The target, the CRISPR system Cms protein Csm2 from bacteria: MTVFNLWKDREKGLIDPLLFSETAEKFAREIGGEGKKGRNLNKGTQLRRFFDEIVRLQSQAKNDAEKWSNLLPYIHMLVSKAAYAEGRKLVSSSFVDLIKSGINQIETPRDLNVFTNFFESFMGFYKLYGPN

The starting binder, a nanobody of 113 residues: DVQLQASGGGSVQAGGSLRLSCVASQNILIFHLMGWYRQVPGSQRERVALIGPRMTDYAGSVEGRFTISRDNAKNSIYLQMNNLKPEDSAVYYCRAVSKKEYWGQGTQVTVSS

The site on Csm2 was mostly helical. It included Glu25, Val55 and a run from Asn117 to Tyr129, together with loop residues from Pro17 to Ser21. The nanobody met it with all three complementarity-determining regions (CDRs) and with framework Arg47, which hydrogen-bonded to the target's Ser21 and the backbone of Pro17. Numbering is sequential along each chain and follows no antibody scheme.

All structures and changes in binding described here were computed, and none was checked by experiment. Each design was made from, and compared with, the best sequence so far, called the parent sequence.

The first design put aspartate in place of Ser98 in CDR3, and the modelled interface was essentially unchanged. Both residues formed a backbone-to-backbone hydrogen bond with the target's Leu128. Such a bond does not involve the side chain, which probably explains the indifference. The mutation was not kept.

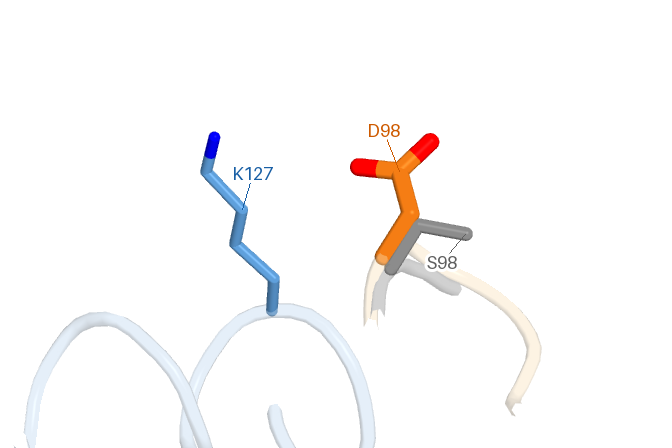
Aspartate in place of Ser98 near Lys127, with the old side chain gray, the new one orange and target residues blue. In every panel, a dashed line is a polar contact in that particular model; a bond that most other predictions lack is treated as absent in the text.

With leucine in place of Pro53 and histidine in place of Met55, both in CDR2, the nanobody was predicted to bind worse. Pro53 had rested on the target's Glu120, while Met55 had lain against Phe20, Asn117 and Glu120. The variant could not be placed reliably, so its contacts were unknown. Either a loosened loop or a more polar residue at 55 could have been responsible.

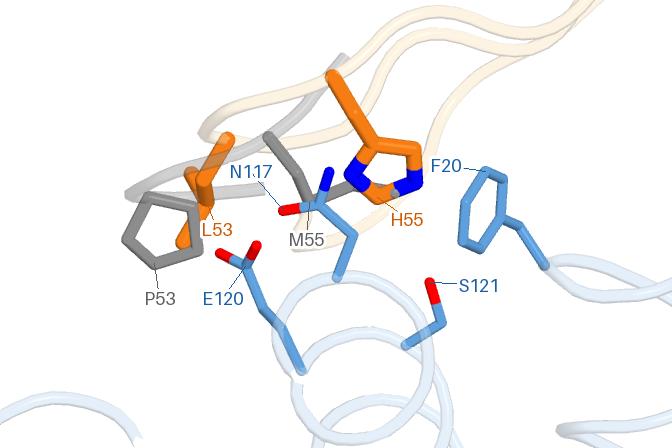
Leucine in place of Pro53 and histidine in place of Met55, with the target's Phe20, Asn117, Glu120 and Ser121.

Leucine in place of His32 in CDR1, combined with valine in place of Arg95 in CDR3, gave a poorer predicted binder. His32 had touched the target's Gly124, and Arg95 had formed a salt bridge with its Glu25. Valine cannot pair with a carboxylate, a plausible cost, but no dependable structure emerged and the two mutations could not be separated.

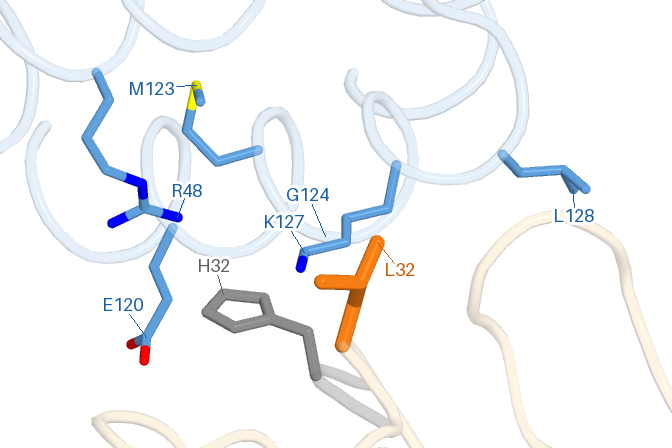
Leucine in place of His32, overlaid on the parent's pose, near the target's Gly124, Lys127 and Leu128.

When CDR2 received aspartate in place of Gly52 and glutamate in place of Asp57, the modelled interaction got weaker. Gly52 had only grazed the target's Glu120, and Asp57 had leaned on Phe20. The new binding geometry was uncertain, although a carboxylate at 52 might have been repelled by Glu120.

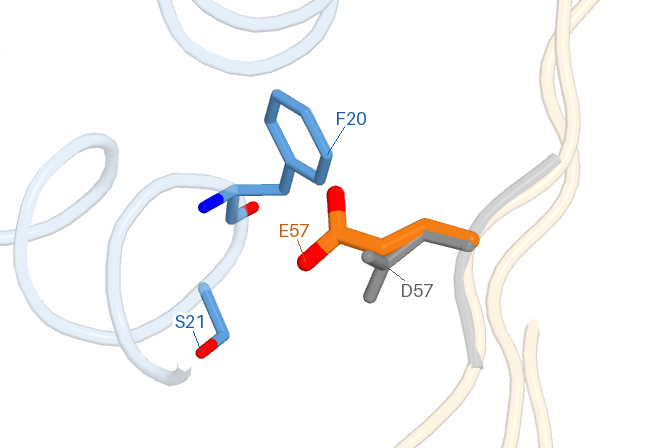
Glutamate in place of Asp57, overlaid on the parent's pose, beside the target's Phe20 and Ser21.

Isoleucine in place of Leu50 in CDR2, together with isoleucine in place of Glu101 in CDR3, was computed to be unfavorable. The original residues had contacted the target's Ser21 and Leu128, respectively. The variant had no well-defined position on Csm2, and the old contacts did not explain the result.

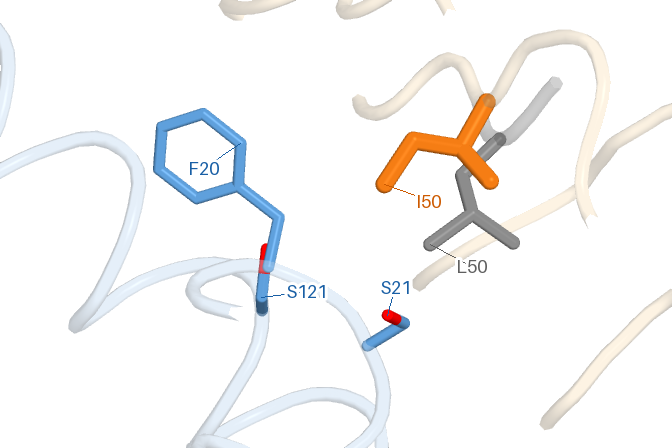
Isoleucine in place of Leu50, with the target's Phe20, Ser21 and Ser121.

The next design had only glutamine in place of Leu33 in CDR1, and the modelled interface deteriorated. Leucine had covered the target's Gly124 and Phe125, a nonpolar patch where glycine leaves the helix surface open. Although the variant's placement was unreliable, a polar amide would likely suit this patch poorly. The starting nanobody remained the parent sequence.

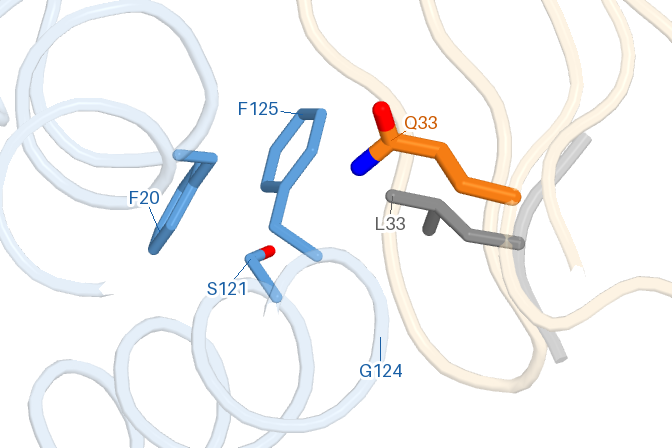
Glutamine in place of Leu33, near the target's Ser121, Gly124 and Phe125.

Methionine in place of Leu50 and phenylalanine in place of Met55 produced a better predicted binder. Met50 kept the contact with the target's Ser21 and also reached Phe125. Phe55 retained Phe20, Asn117 and Glu120 and added Ser121, though the backbone hydrogen bond from position 55 to Glu120 was lost. A flexible chain and a broad ring may each have covered more surface, but neither was tested alone. Both mutations entered the parent sequence.

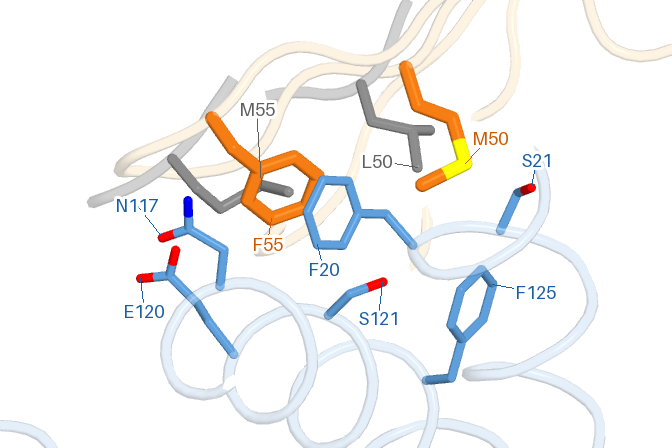
Methionine in place of Leu50 and phenylalanine in place of Met55, with the target's Phe20, Ser21, Glu120, Ser121 and Phe125.

With leucine in place of Gly52, the modelled interaction got much stronger. Glycine had made no consistent contact, whereas leucine settled against the target's Glu120 and Ser121. Around it, the binder's Arg54 gained a contact with the target's Val55, while Leu33 lost Ser121, Met50 lost Phe125 and Pro53 lost Glu120. Leucine apparently filled empty space without bringing a charge near Glu120, as the earlier aspartate would have done. This design became the parent sequence.

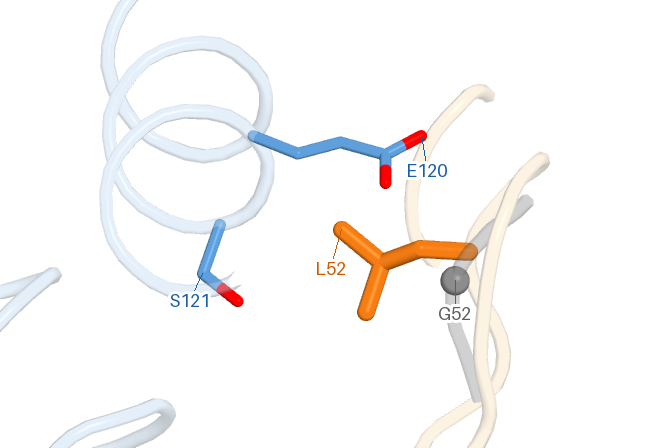
Leucine in place of Gly52, beside the target's Glu120 and Ser121.

Tyrosine in place of Leu33, with methionine in place of Phe55, was predicted to bind far worse. In the parent, Leu33 touched the target's Phe125, and Phe55 touched Phe20, Asn117 and Glu120. No trustworthy arrangement was found for the variant. Tyrosine may have been too bulky, and the return to methionine may also have cost packing.

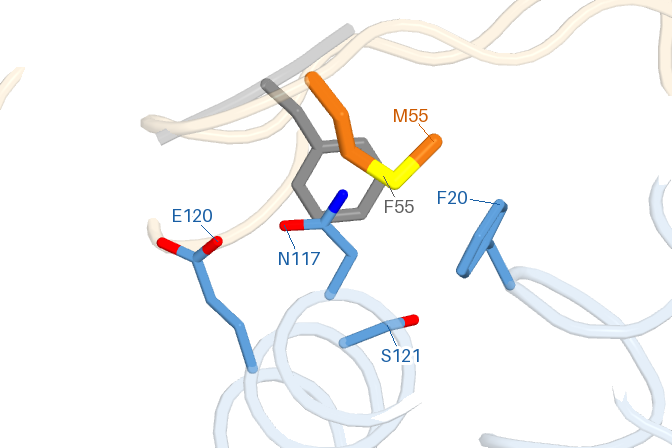
Methionine in place of Phe55, with the target's Phe20, Asn117, Glu120 and Ser121.

A design with tryptophan in place of Phe55 and leucine in place of Arg95 was computed to be strongly unfavorable. It enlarged the ring that had faced the target's Phe20, Asn117 and Glu120, and removed the charge that had paired with Glu25. The complex was too uncertain to interpret, so crowding and loss of the salt bridge both remained possible causes.

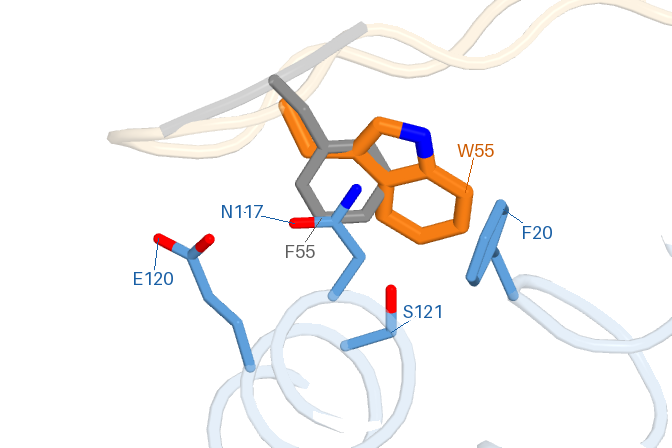
Tryptophan in place of Phe55, overlaid on the parent's pose, among the target's Phe20, Asn117, Glu120 and Ser121.

Given leucine in place of Met50 and asparagine in place of Asp57, the modelled interface deteriorated. In this parent Met50 touched the target's Phe20 and Ser21, but leucine reached only Ser21. Asn57 lay against Phe20 just as aspartate had. The contacts pointed to leucine's shorter reach, although the loss of charge at 57 could have contributed.

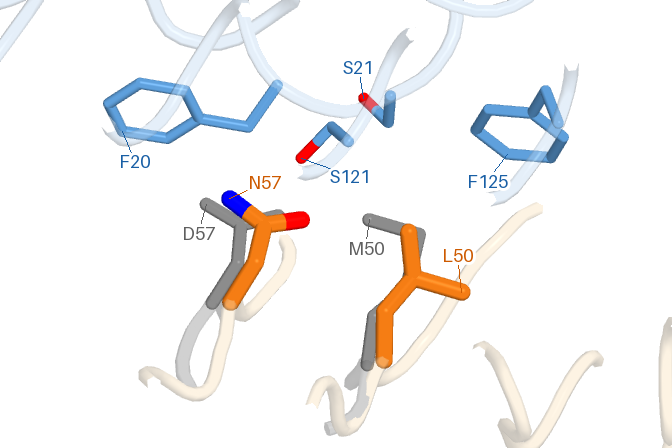
Leucine in place of Met50 and asparagine in place of Asp57, near the target's Phe20, Ser21 and Phe125.

Isoleucine in place of His32 left predicted binding about where it was. Histidine, in this parent, lay against the target's Lys127, which isoleucine only brushed. That contact therefore seemed to contribute little, and the parent sequence kept its histidine.

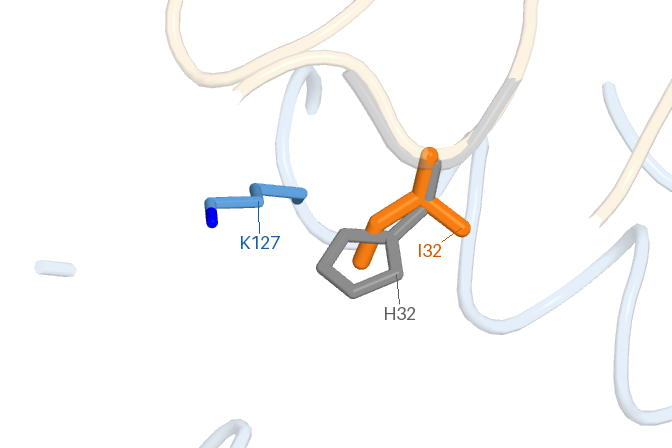
Isoleucine in place of His32, beside the target's Lys127.

With isoleucine in place of Arg54 in CDR2 and leucine in place of Phe55, the modelled interaction got much weaker. Ile54 kept both the packing and the backbone hydrogen bond with the target's Glu120, but lost arginine's contact with Val55 and its hydrogen bond to Gln58. Leu55 held on to Phe20 while losing Asn117 and Glu120. Both side chains covered less of the target, and either could have mattered.

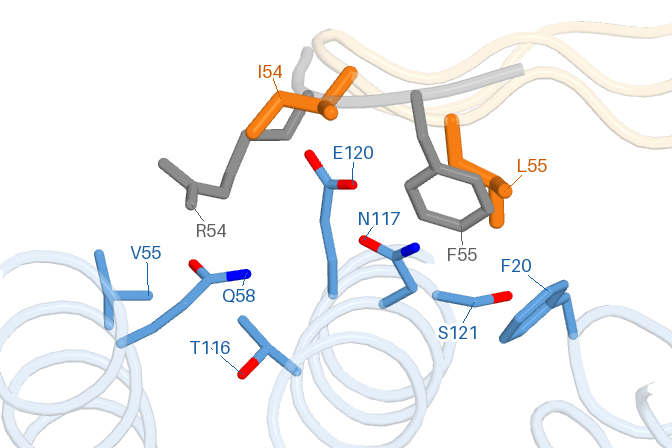
Isoleucine in place of Arg54 and leucine in place of Phe55, with the target's Phe20, Val55, Gln58, Asn117 and Glu120.

Glutamine in place of Leu33, this time with glycine in place of Asp57, made a far poorer predicted binder. Gln33 still touched the target's Phe125, but Gly57 no longer held Phe20, and the nanobody shifted. Its Arg47 lost the hydrogen bonds to Pro17 and Ser21, and its Leu52 left Glu120. The binder's His32 now met Gly124, while Arg95 hydrogen-bonded to Tyr129 but came close to the target's like-charged Arg29. These new contacts apparently did not compensate for the lost anchors.

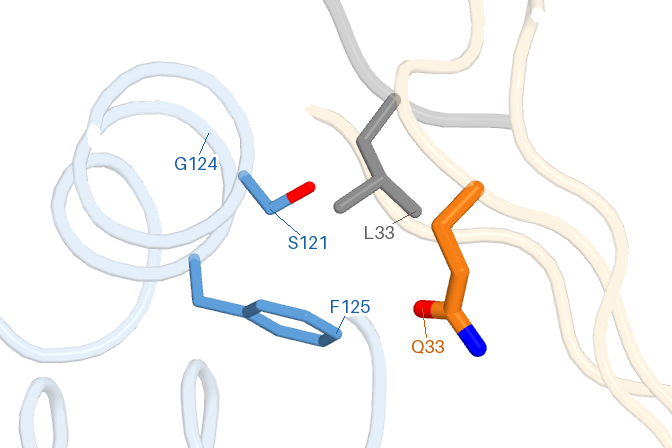
Glutamine in place of Leu33, with the target's Ser121, Gly124 and Phe125.

Asparagine in place of Phe55 was paired with aspartate in place of Ser98, and the modelled interface deteriorated sharply. The model left it unclear whether the packing on the target's Phe20, Asn117 and Glu120, or the backbone bond to Leu128, survived. Since Asp98 alone had been neutral in the starting nanobody, the small, polar residue at 55 was the likelier cause.

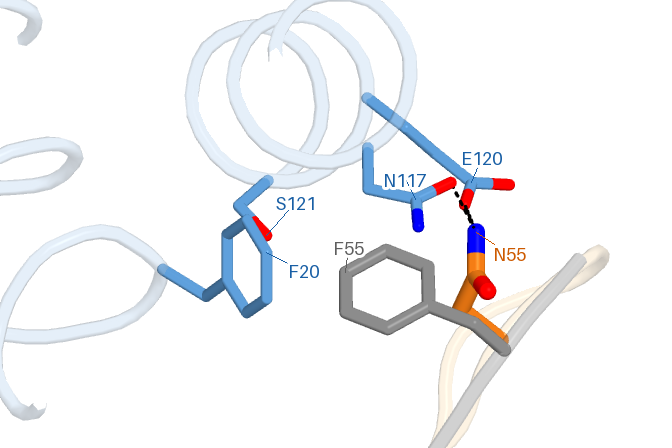
Asparagine in place of Phe55, among the target's Phe20, Asn117, Glu120 and Ser121.

Serine in place of Arg54, with arginine in place of Lys100 in CDR3, was computed to be roughly neutral and was not carried forward. Serine gave up the target's Val55 and Gln58, but kept the backbone hydrogen bond to Glu120 and added another bond to that residue. Position 100 hardly reached Leu128 in either form. Arginine at 54 thus appeared replaceable, which hinted that Leu55 had been the costlier partner of Ile54, although serine's extra bond may have offset a loss.

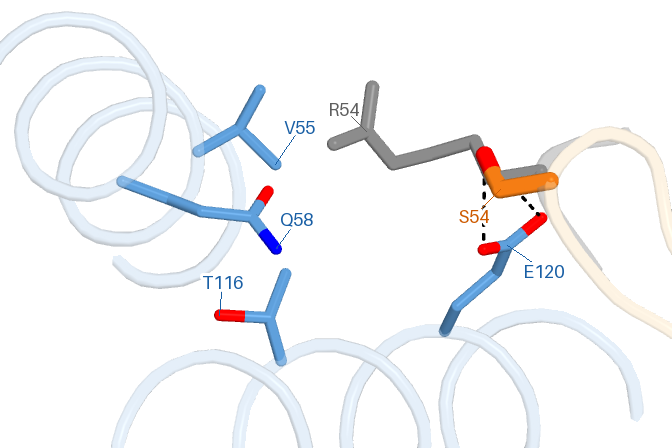
Serine in place of Arg54, with the target's Val55, Gln58 and Glu120.

With leucine in place of His32 and isoleucine in place of Leu33, the modelled interface improved. Position 32 exchanged the target's Lys127 for Gly124. Ile33 spread across Ser121, Gly124 and Phe125, where leucine had touched only Phe125, and the binder's Met50 regained Phe125. The two aliphatic side chains seemed to fit the open helix face more closely, though their separate shares were unknown. Leu32 had earlier appeared in a poorer predicted binder, which cast more suspicion on its partner there, Val95. Both mutations were kept.

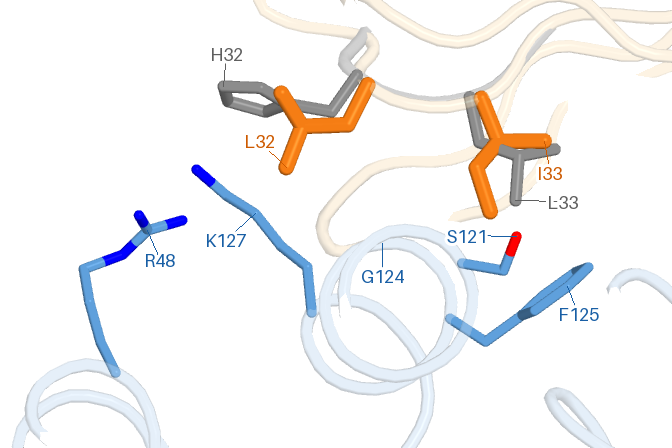
Leucine in place of His32 and isoleucine in place of Leu33, with the target's Ser121, Gly124, Phe125 and Lys127.

That design was the best overall. It carried Leu32, Ile33, Met50, Leu52 and Phe55, had a confidently modelled interface, and was predicted to bind far better than the starting nanobody.

Its sequence: DVQLQASGGGSVQAGGSLRLSCVASQNILIFLIMGWYRQVPGSQRERVAMILPRFTDYAGSVEGRFTISRDNAKNSIYLQMNNLKPEDSAVYYCRAVSKKEYWGQGTQVTVSS

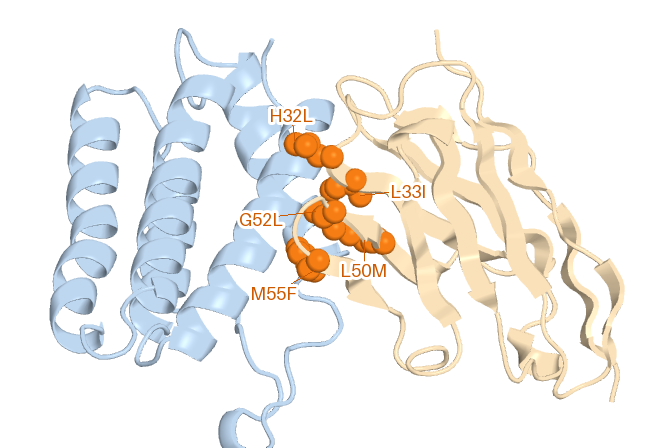
The final complex, with Csm2 pale blue, the nanobody pale orange and the side chains that differ from the start as orange spheres.

The predictions favored close, nonpolar coverage of the target's helix from Asn117 to Phe125 and of nearby Phe20 and Ser21. The clearest evidence was for leucine at binder position 52, against Glu120 and Ser121. Paired mutations supported phenylalanine at 55, flexible methionine at 50, and medium-sized aliphatic residues at 32 and 33 over Gly124 and Phe125. Around this core, the best design retained the binder's Arg47 hydrogen bonds, its Arg95 salt bridge to Glu25, its Asp57 against Phe20, and its CDR3 contacts with Leu128. Binder positions 54, 98 and 100 tolerated some change.

The predictions argued most directly against glutamine at binder position 33. With less certainty, because the mutations came in pairs, they also disfavored tyrosine at 33, a negative charge at 52, the alternatives tried for Phe55 and Asp57, and loss of the positive charge at 95.